Binding a ribosomal protein: grease, charge and an exposed loop

Some protein surfaces offer a binder one obvious greasy pocket. This one offers a patchwork: a small hydrophobic patch, a scatter of positive charges, and a loop whose backbone is open to hydrogen bonding. A binder has to satisfy all three at once, and a side chain that suits one region can be useless a few residues away.

The target is bS16, a protein of the small subunit of the bacterial ribosome. The binder is a 78-residue minibinder with three helices. Every structure here is a computed model, and each effect comes from how such a model scored the interface; nothing was measured in a laboratory.

Target, bS16: MVTIRLARGGAKKRPFYQVVVTDSRNARDGRFIERVGFFNPIATGQAEALRLDLDRIEHWLGLGATVSDRVSSLIKDAKKAA

Binder, starting design: SEKRVVLNLMYEMARDVGASEEEYQIIKGHVDAYYDNGGPEPPPEDAETISEISDKAVEKELEREEARAAAAAKGHHQ

On the target, Phe39, Leu50 and Leu74 form the greasy patch. Arg5, Arg8, Lys13, Arg28 and Arg70 supply positive charge, with Asp69 and Asp77 as negative exceptions. The loop from Pro41 to Ala49 exposes its backbone. In the starting model, the binder's helix 1 covers the greasy patch, helix 2 meets the loop, and helix 3 runs past the charged residues. Each mutant below is compared with the parent sequence, meaning the best design up to that point.

The first mutant put asparagine in place of Glu2, phenylalanine in place of His30 and leucine in place of Glu59. In the parent sequence, Glu2 rested on the target's Leu50, His30 hydrogen-bonded to the backbone of Pro41 and touched Ile42, and Glu59 formed a salt bridge with Arg28. Mutant vs. parent, predicted binding: a tie. Asn2 gained a hydrogen bond to the backbone of Leu50, while Phe30 kept Ile42 but lost the bond to Pro41, and Leu59 lost the salt bridge. Gains and losses may simply have offset each other. The parent sequence stayed.

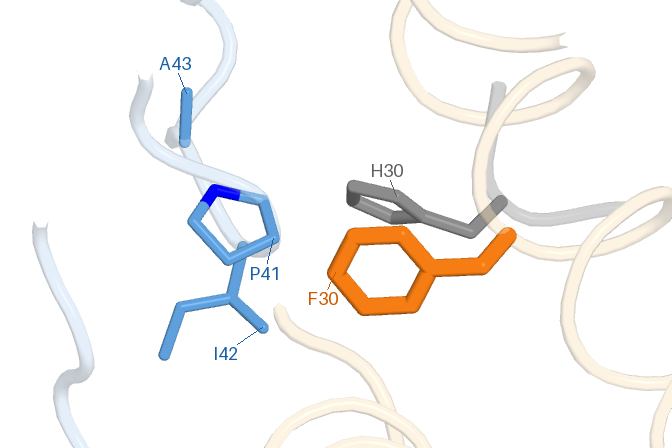
Phenylalanine in place of the binder's His30 (old side chain gray, new one orange), with the target's Pro41, Ile42 and Ala43 in blue. These views use one predicted model apiece and draw its polar contacts as dashes; a bond that most other predictions lack is treated as absent in the text.

Let's talk about glutamine in place of Glu41 and tyrosine in place of Glu59. Glu41, in the loop before helix 3, only grazed the target's Thr44; Glu59 again held its salt bridge with Arg28. Together the changes were not expected to alter binding. Gln41 grazed Thr44 just as before, and Tyr59 made only slight contact with Arg28. The binder's Arg64 picked up a salt bridge with Asp69, which may have made up for the lost one. The parent sequence was kept.

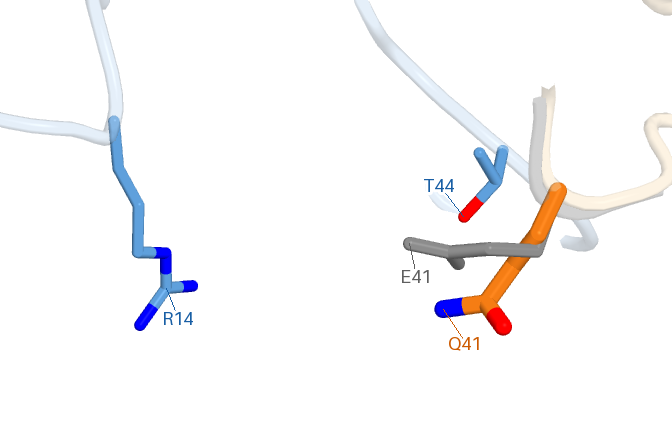
Glutamine in place of the binder's Glu41, near the target's Arg14 and Thr44.

Next came glutamine in place of Val6, tryptophan in place of Glu12 and lysine in place of Glu61. Val6 sat against the target's Phe39 and Leu50. Glu12 paired with Arg70 and hydrogen-bonded to Ser73. Glu61 hydrogen-bonded to Ser68 and to the backbone of Asp69 and Arg70. As long as all three changes are included, the binder is predicted to underperform the parent sequence by a wide margin. The model could not settle on a binding arrangement, so there are no new contacts to read. One plausible factor is charge, since Lys61 would bring a positive group towards Arg70, but the three changes cannot be separated. None was carried forward.

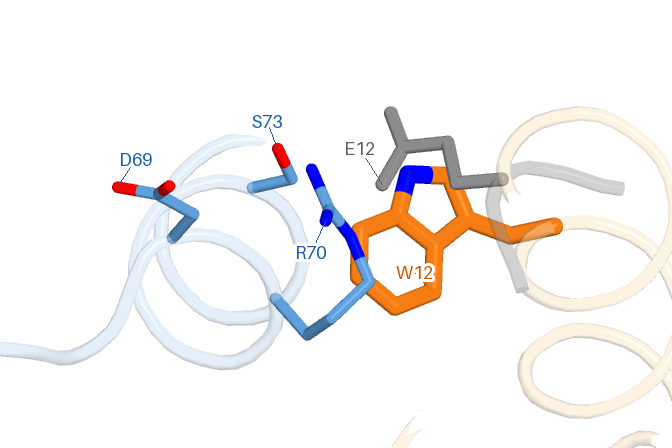
Tryptophan in place of the binder's Glu12, laid onto the earlier design's pose, with the target's Asp69, Arg70 and Ser73.

Glycine in place of Glu12 and aspartate in place of Glu61 revisited two of those positions, where the parent sequence still had the glutamate contacts just described. Mutant vs. parent, predicted binding: advantage to the mutant. Gly12 gave up the salt bridge and hydrogen bond, keeping only a faint touch on Arg70. Asp61 kept every contact of the longer glutamate. Arg64 gained a salt bridge with Asp69, but the same gain had come with a tie before, so the contacts don't fully explain the improvement. Both changes were carried forward.

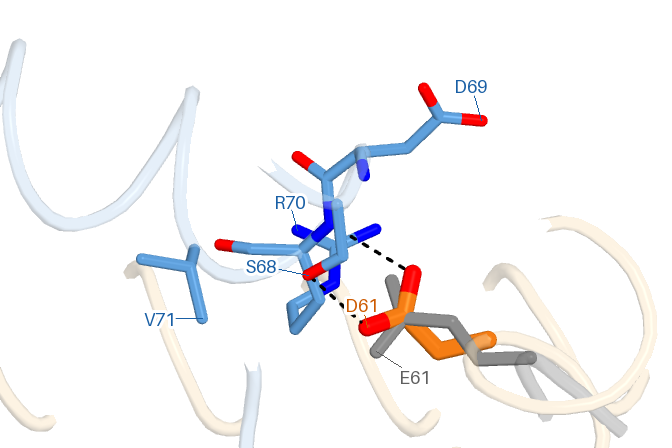
Aspartate in place of the binder's Glu61, with the target's Ser68, Asp69, Arg70 and Val71.

Let's talk about histidine in place of Tyr34, leucine in place of Gly39 and leucine in place of Ser51. Tyr34 lay against the target's Ala43, Thr44 and Ala49 and hydrogen-bonded to the backbone of Ala47 and Ala49. Gly39 shared a backbone hydrogen bond with Gly45, and Ser51 touched Pro15. The trio was predicted to hurt binding. His34 still bonded to the loop's backbone but no longer reached Ala49. Leu39 kept its backbone bond, and Leu51 added Ile42. Elsewhere, Glu2 lost Leu50 and Ser54 lost its hydrogen bond to Tyr17. The smaller ring at position 34 may cover the loop less well. The parent sequence stayed.

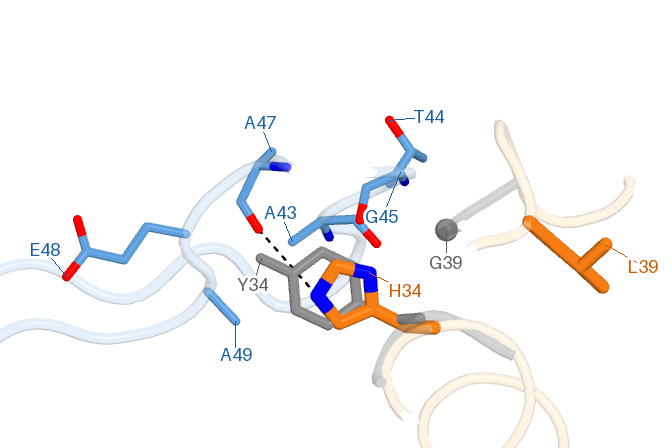
Histidine in place of the binder's Tyr34 and leucine in place of Gly39, facing the target's loop residues Ala43, Thr44, Gly45, Ala47, Glu48 and Ala49.

The next mutant had glutamate in place of Asp16, valine in place of Asp55 and aspartate in place of Glu59. Asp16 paired with the target's Arg70, and Glu59 with Arg28. Asp55 paired with Arg8 and hydrogen-bonded to Tyr17 through both side chain and backbone. As long as these changes are included, the binder is expected to track the parent sequence closely. Glu16 kept its salt bridge, Val55 lay against Arg8 and kept the backbone bond to Tyr17, and Asp59 made no steady contact. The shorter acid probably fell short of Arg28. Nothing was carried forward.

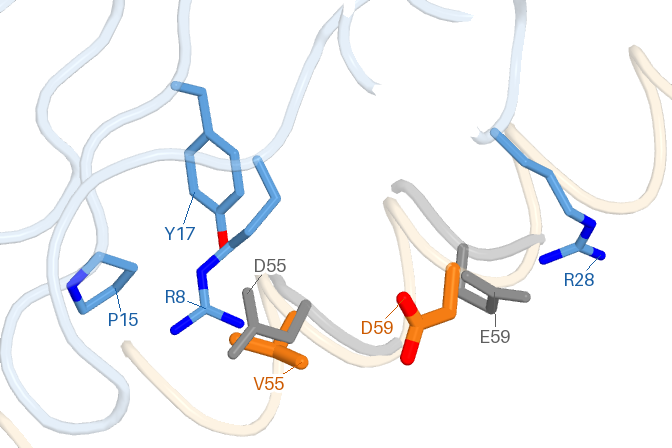
Valine in place of the binder's Asp55 and aspartate in place of Glu59, with the target's Arg8, Pro15, Tyr17 and Arg28.

Isoleucine in place of Pro42, threonine in place of Asp55 and arginine in place of Glu63 followed. Pro42 brushed the target's Thr44, Asp55 had the contacts just listed, and Glu63 was only loosely near Arg28. Mutant vs. parent, predicted binding: advantage to the mutant. Ile42 now covered the target's Ile42 and Thr44. Thr55 lost the salt bridge but kept the backbone bond to Tyr17, and Arg63 ended up near Arg28, positive beside positive. The added greasy contact at position 42 is a likely contributor, though the three changes were never tested apart. All three joined the parent sequence.

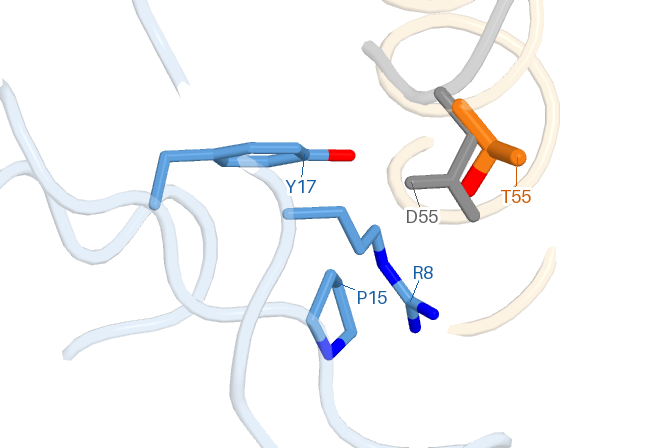
Threonine in place of the binder's Asp55, with the target's Arg8, Pro15 and Tyr17.

Let's talk about methionine in place of Leu9 and glutamate in place of Arg68. Leu9 nestled among the target's Phe39, Arg70 and Leu74, and Arg68 formed a salt bridge with Asp69. The pair was predicted to hurt binding. Met9 touched the same three residues, while Glu68 had no steady partner. Swapping positive for negative near Asp69 is the likelier cause, though the pair was only tested together. The parent sequence stayed.

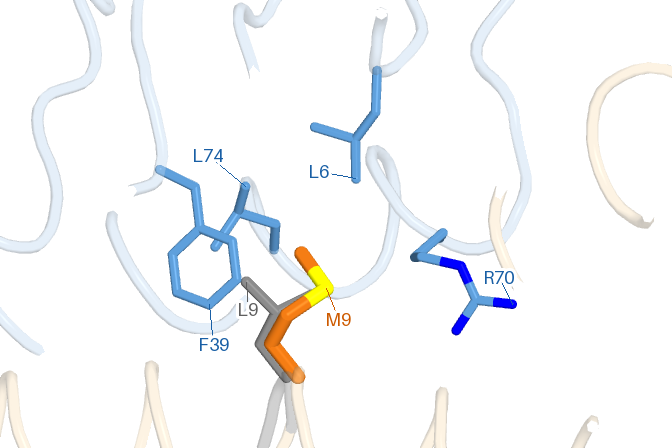
Methionine in place of the binder's Leu9, with the target's Leu6, Phe39, Arg70 and Leu74.

Asparagine in place of Val5 and isoleucine in place of Thr55 came next. Val5 sat on the target's Leu50 and Asp77; Thr55 held its backbone bond to Tyr17. As long as both changes are included, the binder is predicted to underperform the parent sequence badly. On paper the contacts grew: Asn5 added Leu74 and a hydrogen bond to its backbone, and Ile55 reached Arg8 and Pro15. But the binder's Ile42, Val58 and Leu62 each lost a contact. A polar side chain in a greasy setting may cost more than its new bond returns. Neither change was kept.

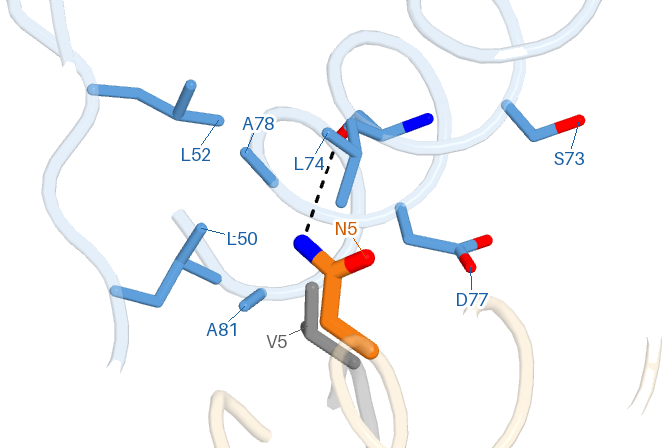
Asparagine in place of the binder's Val5, with the target's Leu50, Leu52, Ser73, Leu74, Asp77, Ala78 and Ala81.

Lysine in place of Tyr34 was paired with proline in place of Ala47, near the start of helix 3. Tyr34 had its usual hold on the loop, and Ala47 lightly touched the target's Ile42. Mutant vs. parent, predicted binding: a large advantage to the parent. The model found no binding arrangement it could trust, so new contacts can't be described. Lysine has no aromatic ring to lay on the loop, and that may be part of it, but proline's share is unknown. The parent sequence stayed.

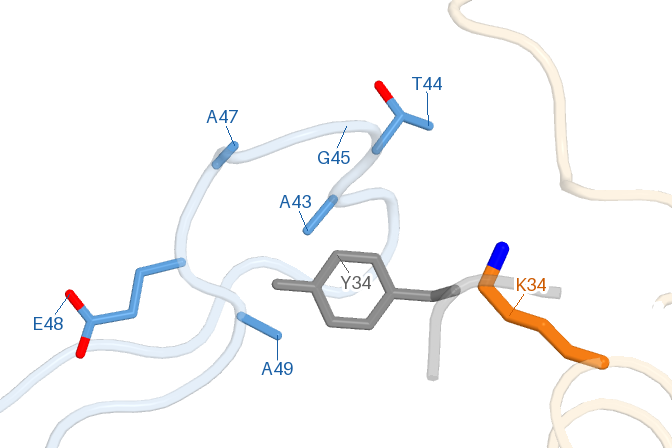
Lysine in place of the binder's Tyr34, laid onto the earlier design's pose, with the target's Ala43, Thr44, Gly45, Ala47, Glu48 and Ala49.

Let's talk about alanine in place of Ser51 and leucine in place of Glu65. Ser51 touched the target's Pro15, and Glu65 did little more than skim Ser68. The pair was predicted to help binding. Ala51 now met Lys13 as well as Pro15, and Leu65 spread over Thr3, Arg5, Thr66 and Ser68. Arg68 also gained a hydrogen bond to the backbone of Val67. A greasy side chain that covers four residues probably helped, though alanine's share is open. Both changes were carried forward.

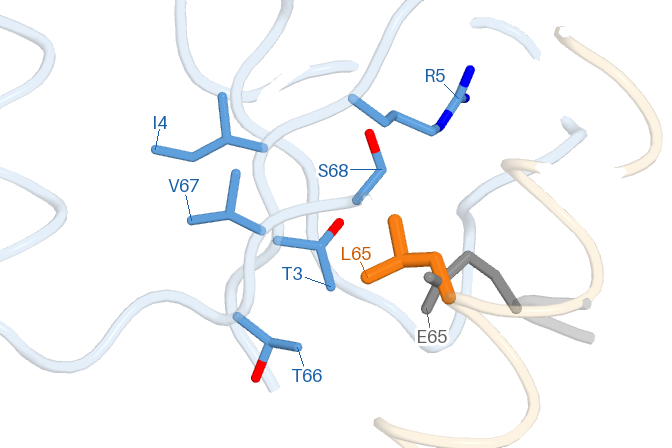
Leucine in place of the binder's Glu65, with the target's Thr3, Ile4, Arg5, Thr66, Val67 and Ser68.

Isoleucine in place of Leu9 was joined by glutamate in place of Val58. Leu9 now touched the target's Phe39 and Leu74, and Val58 sat on Leu6 and Tyr17. As long as both changes are included, the binder is expected to underperform the parent sequence. Ile9 kept its contacts and added Arg70. Glu58 hydrogen-bonded to the backbone of Arg8 but left Leu6, and Asp61 lost its bonds to Ser68 and Asp69. Trading a greasy side chain for a charged one beside Leu6 may be the cost. The parent sequence stayed.

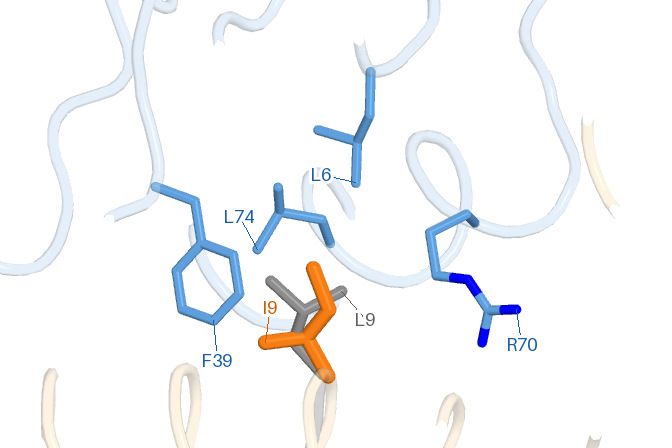
Isoleucine in place of the binder's Leu9, with the target's Leu6, Phe39, Arg70 and Leu74.

Lysine in place of Ser1 came with methionine in place of Leu9. Ser1 just reached the target's Ala81, and Leu9 had its usual place on Phe39 and Leu74. Mutant vs. parent, predicted binding: a large advantage to the parent. Yet Met9 touched more than leucine had, adding Leu6 and Arg70, and Lys1 sat much as serine did. Asp16 did lose its contact with Arg70, but the contacts don't account for so large a drop. Neither change was kept.

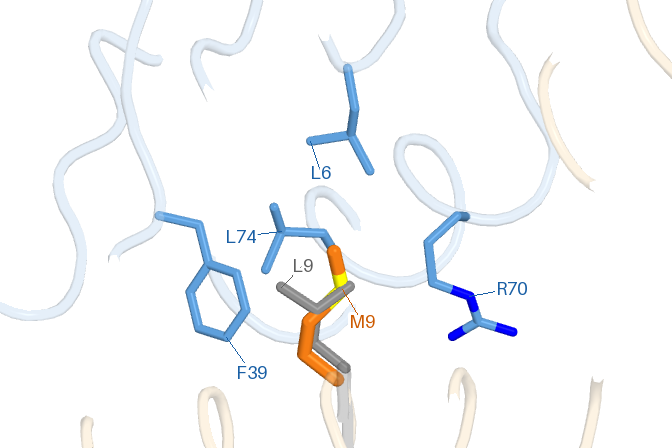
Methionine in place of the binder's Leu9, with the target's Leu6, Phe39, Arg70 and Leu74.

Let's talk about glutamine in place of Tyr34, aspartate in place of Glu48 and tryptophan in place of Glu66. Tyr34 covered the loop, while Glu48 paired with the target's Lys13 and Glu66 with Arg28. The trio was predicted to hurt binding. Gln34 kept several backbone bonds but lost Ala49, Asp48 hardly met Lys13, and Trp66 settled on Arg5, Ser24 and Ala27. Two salt bridges had gone, a plausible reason for the decline. The parent sequence stayed.

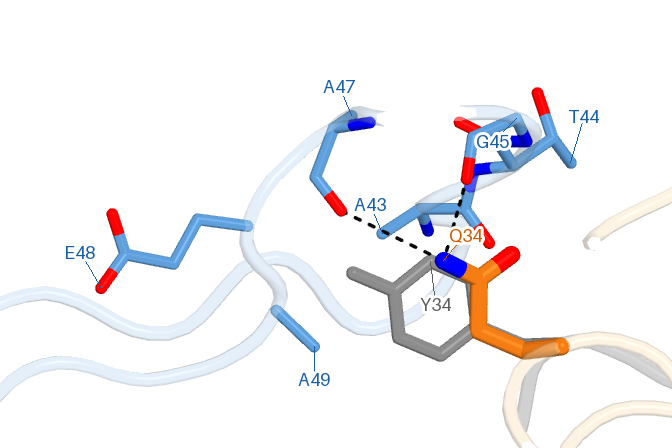
Glutamine in place of the binder's Tyr34, with the target's Ala43, Thr44, Gly45, Ala47, Glu48 and Ala49.

The next mutant carried phenylalanine in place of Tyr34, methionine in place of Ile50 and arginine in place of Asp61. Ile50 covered the target's Pro41 and Ile42, while Asp61 bonded to Ser68 and to the backbone of Asp69 and Arg70. As long as all three are included, the binder is predicted to fall far behind the parent sequence. Again the model gave no trustworthy arrangement. Arg61 would put positive charge near Arg70, a reasonable suspect but not an isolated one. Nothing was carried forward.

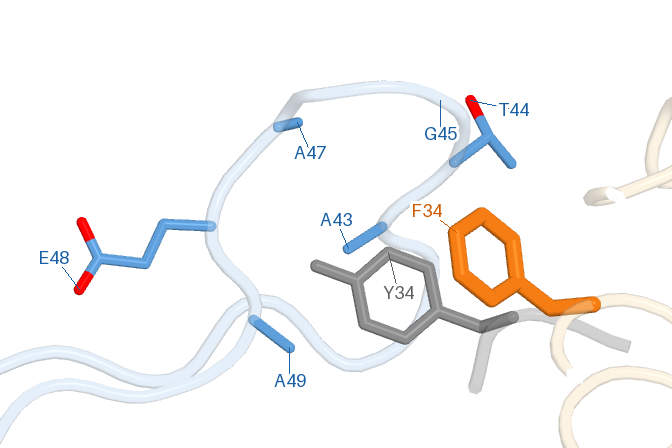
Phenylalanine in place of the binder's Tyr34, laid onto the earlier design's pose, with the target's Ala43, Thr44, Gly45, Ala47, Glu48 and Ala49.

Finally, phenylalanine in place of Tyr34 returned, this time with glutamate in place of Ala51, which had been touching the target's Lys13 and Pro15. Mutant vs. parent, predicted binding: a tie. Phe34 kept Ala43, Thr44 and Ala49 but lost both hydrogen bonds to the loop. Glu51 gained a salt bridge with Arg8 and a bond to the backbone of Lys13, while Glu48 lost its pairing with Lys13. The new polar contacts may have paid for the lost ones. The parent sequence was kept.

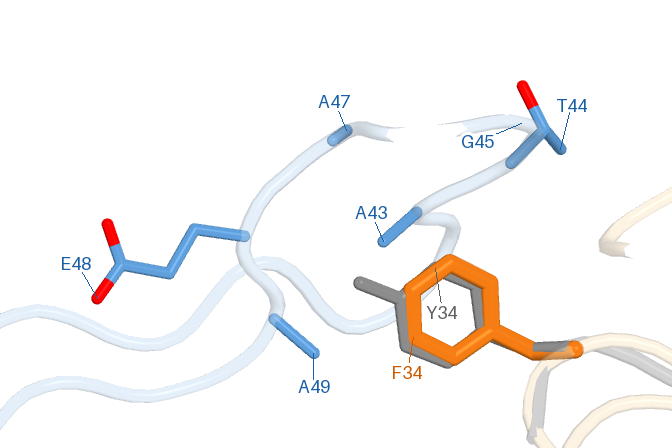
Phenylalanine in place of the binder's Tyr34, with the target's Ala43, Thr44, Gly45, Ala47, Glu48 and Ala49.

The best design overall is therefore the mutant that brought in Ala51 and Leu65, on top of Gly12, Ile42, Thr55, Asp61 and Arg63. It is predicted to bind far better than the starting design, with a confidently modelled interface.

Binder, final design: SEKRVVLNLMYGMARDVGASEEEYQIIKGHVDAYYDNGGPEIPPEDAETIAEISTKAVEKDLRRLEARAAAAAKGHHQ

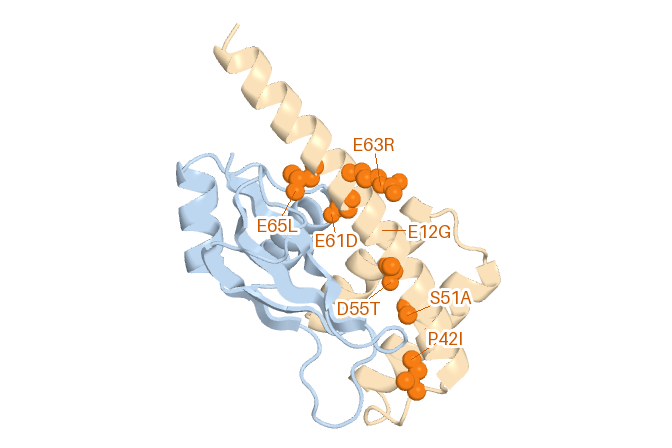
The whole final complex, with the target in pale blue, the binder in pale orange and the side chains that differ from the start as orange spheres.

What does this target want from a binder? The predictions favor greasy side chains on helix 1 facing Phe39, Leu50 and Leu74. Val5 and Val6 each fell in a badly losing mutant when made polar, and Leu9 lost with both methionine and isoleucine, though always alongside another change. Position 12 can be as small as glycine.

Facing the loop, position 34 seems to want an aromatic ring. Histidine, lysine and glutamine all appeared in losing mutants, while phenylalanine tied once and failed once in different company. Isoleucine at position 42 looks useful beside it.

On helix 3, position 61 favors an acid: aspartate worked, and both mutants with a positive charge there collapsed. Position 65 favors leucine, position 58 a greasy residue, and position 68 a positive charge for Asp69. Position 51 did well with small alanine, and position 55 accepted threonine. Position 59 is forgiving, since losing its salt bridge never changed the prediction noticeably.

What to avoid, with the caution that these changes were tested in groups: polar side chains against the greasy patch, positive charge at position 61, negative charge at position 68, and proline near the start of helix 3. A longer list of contacts is no guarantee either, as several losing mutants had gained some.